The starting design was a 94-residue minibinder set against a Fur family nickel uptake regulator from Actinokineospora. Every structure and every effect on binding described here was predicted by computation, not measured.

Target sequence: MDTAHSLEDRRAHLRATLHERGMRMTPQRQLVLDALLVLEHATPEQVCAHVQRATPTVNITTIYRTLELLEGLALVRHTHLGHGAPTYSVHEHQHVHLVCHRCGHVVESPKAVMDQLCGTLRATHGFELDASHLALSGTCQTCSQETP

Starting binder sequence: QDDDDDDDDESDAEFLLRIFRRLLSRLERLADEDDDDDDERRRRRRRFRDTRYRFFFYERNFEHFMRDEDISPDEKRELRRLFDRVKRALRRLR

The two are predicted to dock like this:
Amino acid sequence: MDTAHSLEDRRAHLRATLHERGMRMTPQRQLVLDALLVLEHATPEQVCAHVQRATPTVNITTIYRTLELLEGLALVRHTHLGHGAPTYSVHEHQHVHLVCHRCGHVVESPKAVMDQLCGTLRATHGFELDASHLALSGTCQTCSQETP
Amino acid sequence: QDDDDDDDDESDAEFLLRIFRRLLSRLERLADEDDDDDDERRRRRRRFRDTRYRFFFYERNFEHFMRDEDISPDEKRELRRLFDRVKRALRRLR
Repeated sequence: MDTAHSLEDRRAHLRATLHERGMRMTPQRQLVLDALLVLEHATPEQVCAHVQRATPTVNITTIYRTLELLEGLALVRHTHLGHGAPTYSVHEHQHVHLVCHRCGHVVESPKAVMDQLCGTLRATHGFELDASHLALSGTCQTCSQETP
Repeated sequence: QDDDDDDDDESDAEFLLRIFRRLLSRLERLADEDDDDDDERRRRRRRFRDTRYRFFFYERNFEHFMRDEDISPDEKRELRRLFDRVKRALRRLR
């Protein structure tokens, strides 16, 4: 259940990112990104096999072209995990969400602002904070200025 | 400026031709470089490895690309020529 909500939120974010770049979320781009969200790390062949379960006519050339485009937009990245073929994964935004509990305004802050906190939690508790969809509650500047 | 239509999409042939031309160009530059210090030699070795791995991505499926019905026979002949040239350049630089 939480995984399903996370998947929908991740799709919406990827769509917004494409739109900001002047690009559409075409059915082919969505199929490839959905495959990577499910598989987490996949070769082009694994992505193709996953997509073909729903759309058998998609060819491997289309998968390669789509991955190259998404990589150029920084929506996916590839890694080399040893001697096998390189794998792709979704390159998610490195942001945390700051939510005003008074007005509901949301600020997106670079995840780097959390680096010291992440380091402290690791050092003191051995805890790896997963900040992928972290939201921090507080009071925005506008609301703070209205009621000192 | 707010353009939702993606008019820059390449054909399958245009995509593959661009990829192999880029790989060949990188290998030709690597073949012509003189490496005068250790840092440059290390950077050159990394660039060669990256180019070889990128070619591997496409080599694994090259015969499937050549079965693509949207790629013309003339384009397939050019793709084969480029593919073979990249393979030869990689062997020379090994």

The binder laid two helices against the target helix that carries I60, T61, Y64, R65 and E68. From the binder's first helix, F15, L16 and I19 packed against this surface, while D12 and R22 formed salt bridges with target R65 and E68. From its second helix, Y58, N61 and F65 gathered around target Y64, F57 reached target H78, P86 and Y88, and R54 and R60 paired with target glutamates. In the binder's acidic N-terminal loop, D5 and D6 paired with target R24 and R29. Each mutant was built on the running best and compared with it.

The first mutant, I19R/F65D, was predicted to impair binding severely. Binder I19 had rested against target E68, and binder F65 had covered target I60, T61 and Y64. The mutant could not be placed reliably on the target. Burying a carboxylate where an aromatic ring had been is a plausible cause, although the arginine may have contributed.

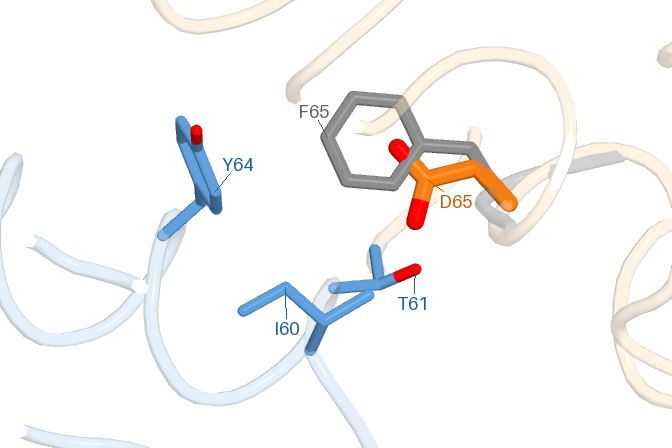
Binder F65D laid onto the earlier pose beside target I60, T61 and Y64, with the old side chain in gray, the new one in orange and target residues in blue. Each close-up shows one of several predicted models, with close polar atoms joined by dashes; the text follows the consensus of the predictions, so the two can differ.

With E10Q/R54Y, predicted binding was essentially unchanged. Binder R54 had formed salt bridges with target E68 and E71 and a hydrogen bond to target Y88, whereas the tyrosine made no lasting contact. Binder Q10 gained a backbone hydrogen bond to target R65, and binder D68 a hydrogen bond to target N59. Either these gains offset the loss or R54 mattered less than its contacts implied. The starting design remained the running best.

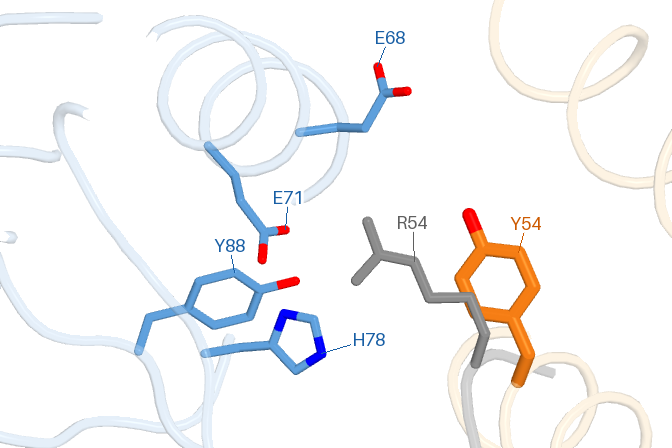
Binder R54Y with target E68, E71, H78 and Y88.

S11Q/F15D sharply reduced predicted binding. Binder S11 had only grazed target R65, but binder F15 had lain across target Y64, R65 and E68, and no dependable pose was found for the mutant. The aspartate was the likelier culprit, since it removed a broad packing surface and would have put negative charge near target E68.

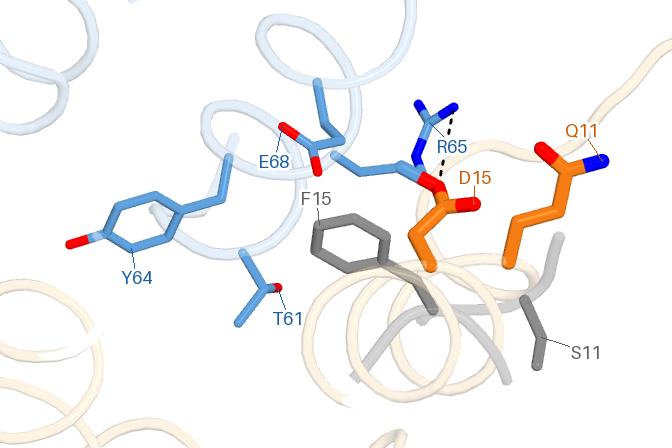
Binder S11Q/F15D laid onto the earlier pose, with target T61, Y64, R65 and E68.

D6I/D68N was predicted to improve binding and became the running best. Binder position 6 gave up its salt bridge with target R29 and found no stable replacement, while binder N68 kept the aspartate's hydrogen bond to target T61. These contacts did not explain the gain. Both mutations removed negative charge, but neither was tested alone.

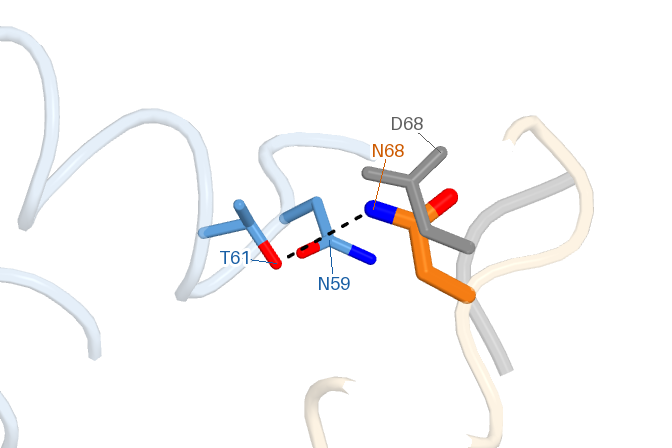
Binder D68N with target N59 and T61.

D50M/N68D left predicted binding about where it was. Binder position 50 had no consistent target contact as either residue, the restored D68 still hydrogen-bonded to target T61, and binder Y53 gained packing against target P86. Position 68 therefore seemed to accept either an amide or a carboxylate. This hinted that D6I had driven the preceding gain, though D50M could have masked a cost. Neither mutation was kept.

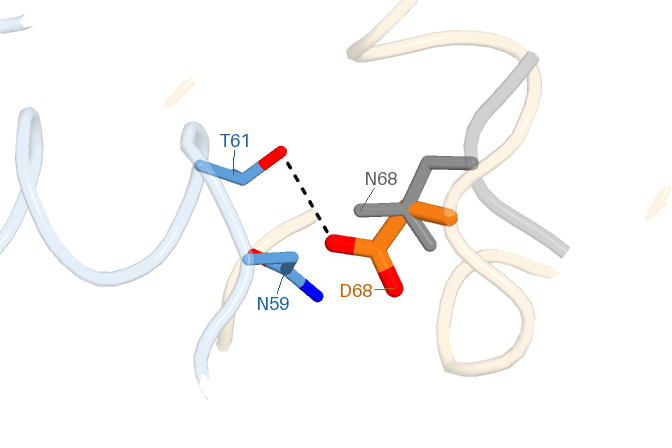
Binder N68D with target N59 and T61.

For L16F, predicted binding was reduced. The phenylalanine packed against target T61 as the leucine had, but binder N61 lost its hydrogen bonds to target E45 and Y64. New contacts from binder Y53, R54 and F57 to target P86, H78 and P44, respectively, did not compensate. The larger ring may have nudged the second helix out of its preferred position, and leucine was retained.

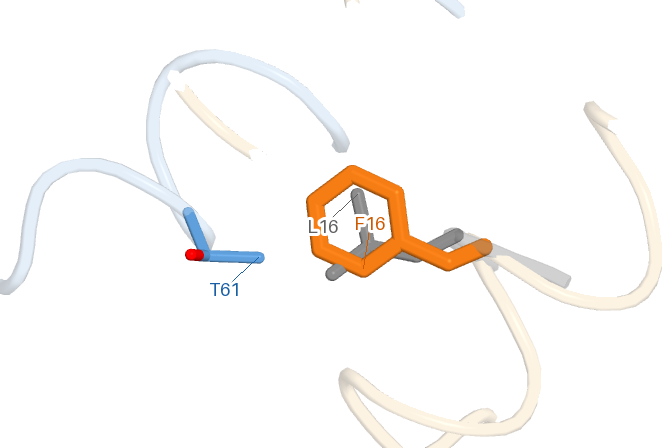
Binder L16F with target T61.

D7F had no appreciable effect on predicted binding. Binder D7 had only brushed target M23, whereas the phenylalanine packed against it. Aromatic rings pair well with methionine, but a contact made from a probably flexible loop may be worth little. The mutation was not carried forward.

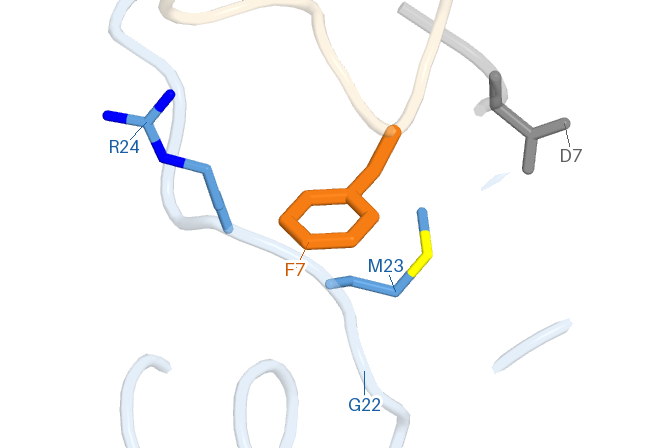
Binder D7F with target G22, M23 and R24, the old binder laid onto the new pose.

N61M was predicted to impair binding greatly. The amide of binder N61 had hydrogen-bonded to target E45 and Y64, which methionine could not do. It packed against target T61, Y64 and R65 instead, and the binder shifted. Despite new hydrogen bonds elsewhere, binder F15 lost contact with target Y64, binder L16 with target T61, and binder R18 with target E68. This single mutation suggested that the small polar side chain helped hold both helices in register.

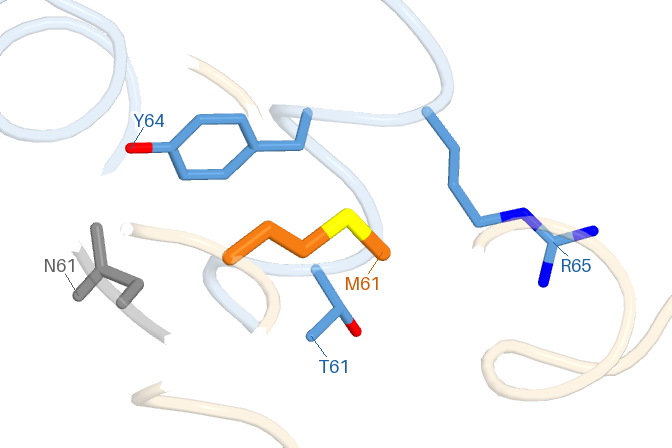
Binder N61M with target T61, Y64 and R65, the old binder laid onto the new pose.

Predicted binding fell steeply with F15S/L16V. Both mutations shrank binder side chains that had packed against the central target helix, F15 on Y64, R65 and E68 and L16 on T61. No credible pose emerged, probably because too little nonpolar surface remained to seat the first helix. The share due to each mutation was unknown.

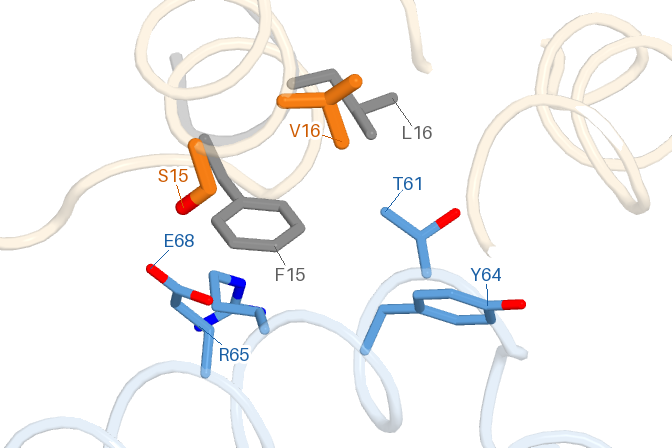
Binder F15S/L16V laid onto the earlier pose, with target T61, Y64, R65 and E68.

F57N improved predicted binding and joined D6I/D68N in the running best. Binder F57 had packed against target H78, P86 and Y88. The asparagine kept the backbone hydrogen bond to target Y64 and exchanged the ring's packing for a hydrogen bond to target Y88. Elsewhere, binder D8 gained a salt bridge with target R24, and binder Y58 hydrogen-bonded to target E68 as binder R18 lost its salt bridge there. A compact amide apparently suited this partly polar patch better than a bulky ring.

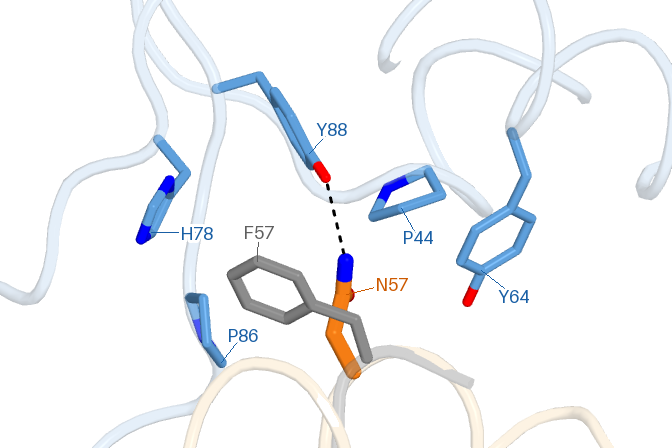
Binder F57N with target P44, Y64, H78, P86 and Y88.

With D8L/F15K, predicted binding was drastically reduced. Binder D8 had been pairing with target R24 and R29, binder F15 had still spanned target Y64, R65 and E68, and the mutant had no trustworthy pose. Lysine might in principle have paired with target E68, but it lacked the flat face of phenylalanine and would also have sat near target R65. The loss of the D8 salt bridges could have added to the damage.

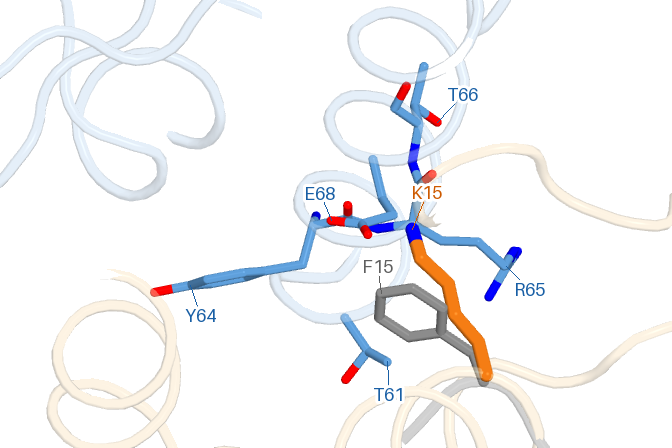
Binder F15K laid onto the earlier pose, with target T61, Y64, R65, T66 and E68.

I6L/H64R was predicted to improve binding, and both mutations entered the running best. Binder L6 made only glancing contact with target M23, where the isoleucine had had no regular partner. Binder R64 packed against target I60, which the histidine had scarcely reached. The long aliphatic stem of arginine may have extended the packing around this isoleucine, although the two mutations were not separated.

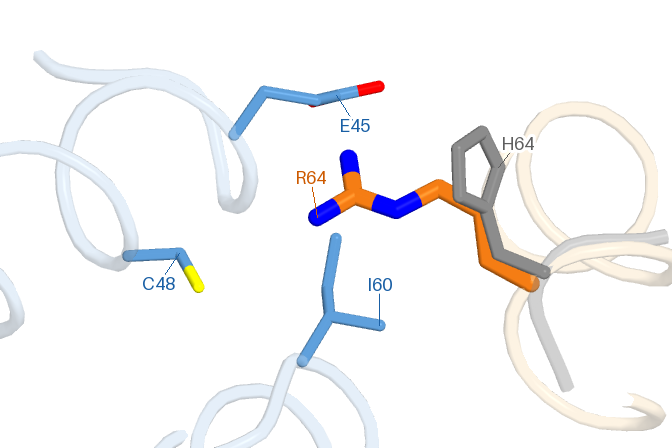
Binder H64R with target E45, C48 and I60.

D4E/F15L caused a large drop in predicted binding. Binder D4 had lain at the fringe of target R21, G22 and M23, and its replacement kept the charge. Leucine kept position 15 hydrophobic, yet the pose again became uncertain. Together with the aspartate, serine and lysine mutants, this suggested that covering target Y64, R65 and E68 took the size and shape of a ring, though each of those mutants also carried a second mutation.

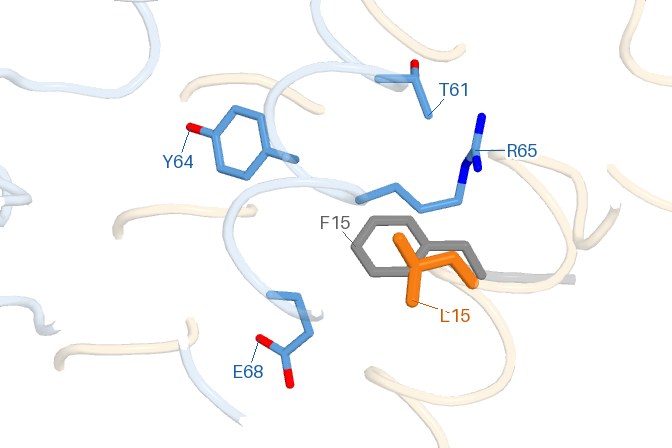
Binder F15L laid onto the earlier pose, with target T61, Y64, R65 and E68.

Under D8E, predicted binding was much the same, and the running best stood. The glutamate did not maintain the salt bridge from binder D8 to target R24, while binder Y53 picked up packing against target H78. That salt bridge thus appeared dispensable, which also pointed to F15K as the main liability in D8L/F15K.

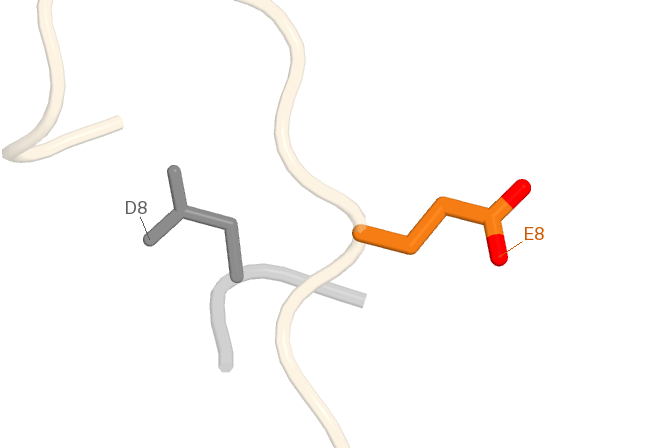
Binder D8E, the old binder laid onto the new pose, with no target residue near enough to be drawn.

R54M/F65A was predicted to impair binding heavily. Methionine could not form the salt bridges of binder R54 with target E68 and E71, and alanine was too small to replace binder F65 over target I60, T61 and Y64. No convincing pose remained. Because an earlier mutant had tolerated the loss of R54, whereas both mutants lacking F65 had fared badly, the missing ring was the more probable cause.

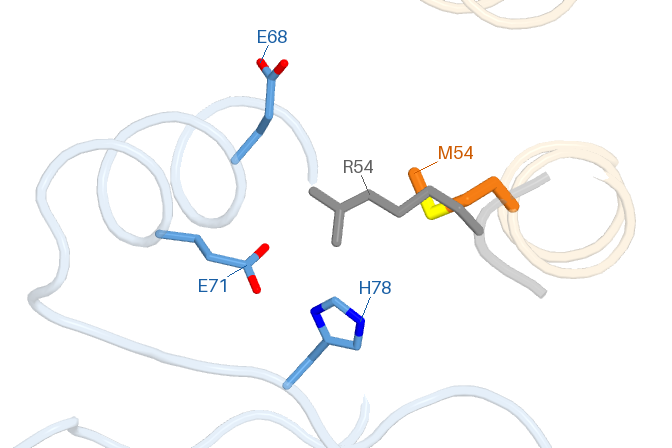
Binder R54M with target E68, E71 and H78.

The best design overall carried D6L/F57N/H64R/D68N relative to the start. Its predicted binding was greatly improved, and its interface was modelled with confidence.

Final binder sequence: QDDDDLDDDESDAEFLLRIFRRLLSRLERLADEDDDDDDERRRRRRRFRDTRYRFFNYERNFERFMRNEDISPDEKRELRRLFDRVKRALRRLR

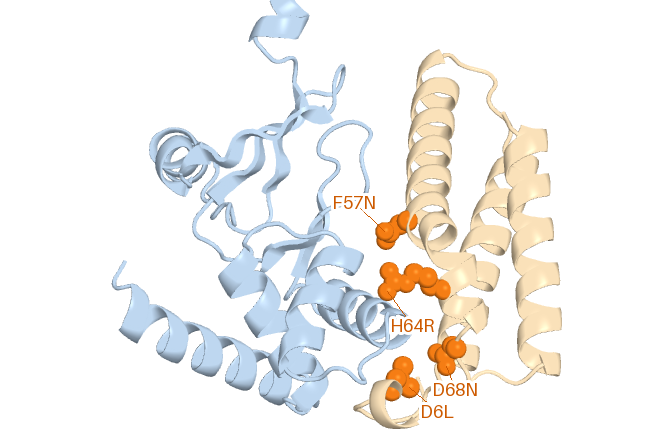
The whole final complex, with the target in pale blue, the binder in pale orange and the side chains that differ from the start as orange spheres.

Taken together, the predictions favored a binder that covered target I60, T61, Y64, R65 and E68 with phenylalanines at binder positions 15 and 65 and a leucine at 16. Beside this core they favored asparagine at binder position 61, hydrogen-bonded to target E45 and Y64, and at 57, hydrogen-bonded to target Y88. The best design also had arginine at binder position 64 against target I60, a hydrogen-bonding side chain at 68 for target T61, and leucine in place of aspartate at 6, though their individual contributions were unresolved. Complementary charges lined the rim, but the salt bridges from binder positions 6, 8 and 54 appeared negotiable. The changes to avoid were smaller or charged side chains at binder positions 15 and 65, extra bulk at 16, and a nonpolar replacement for the amide at 61.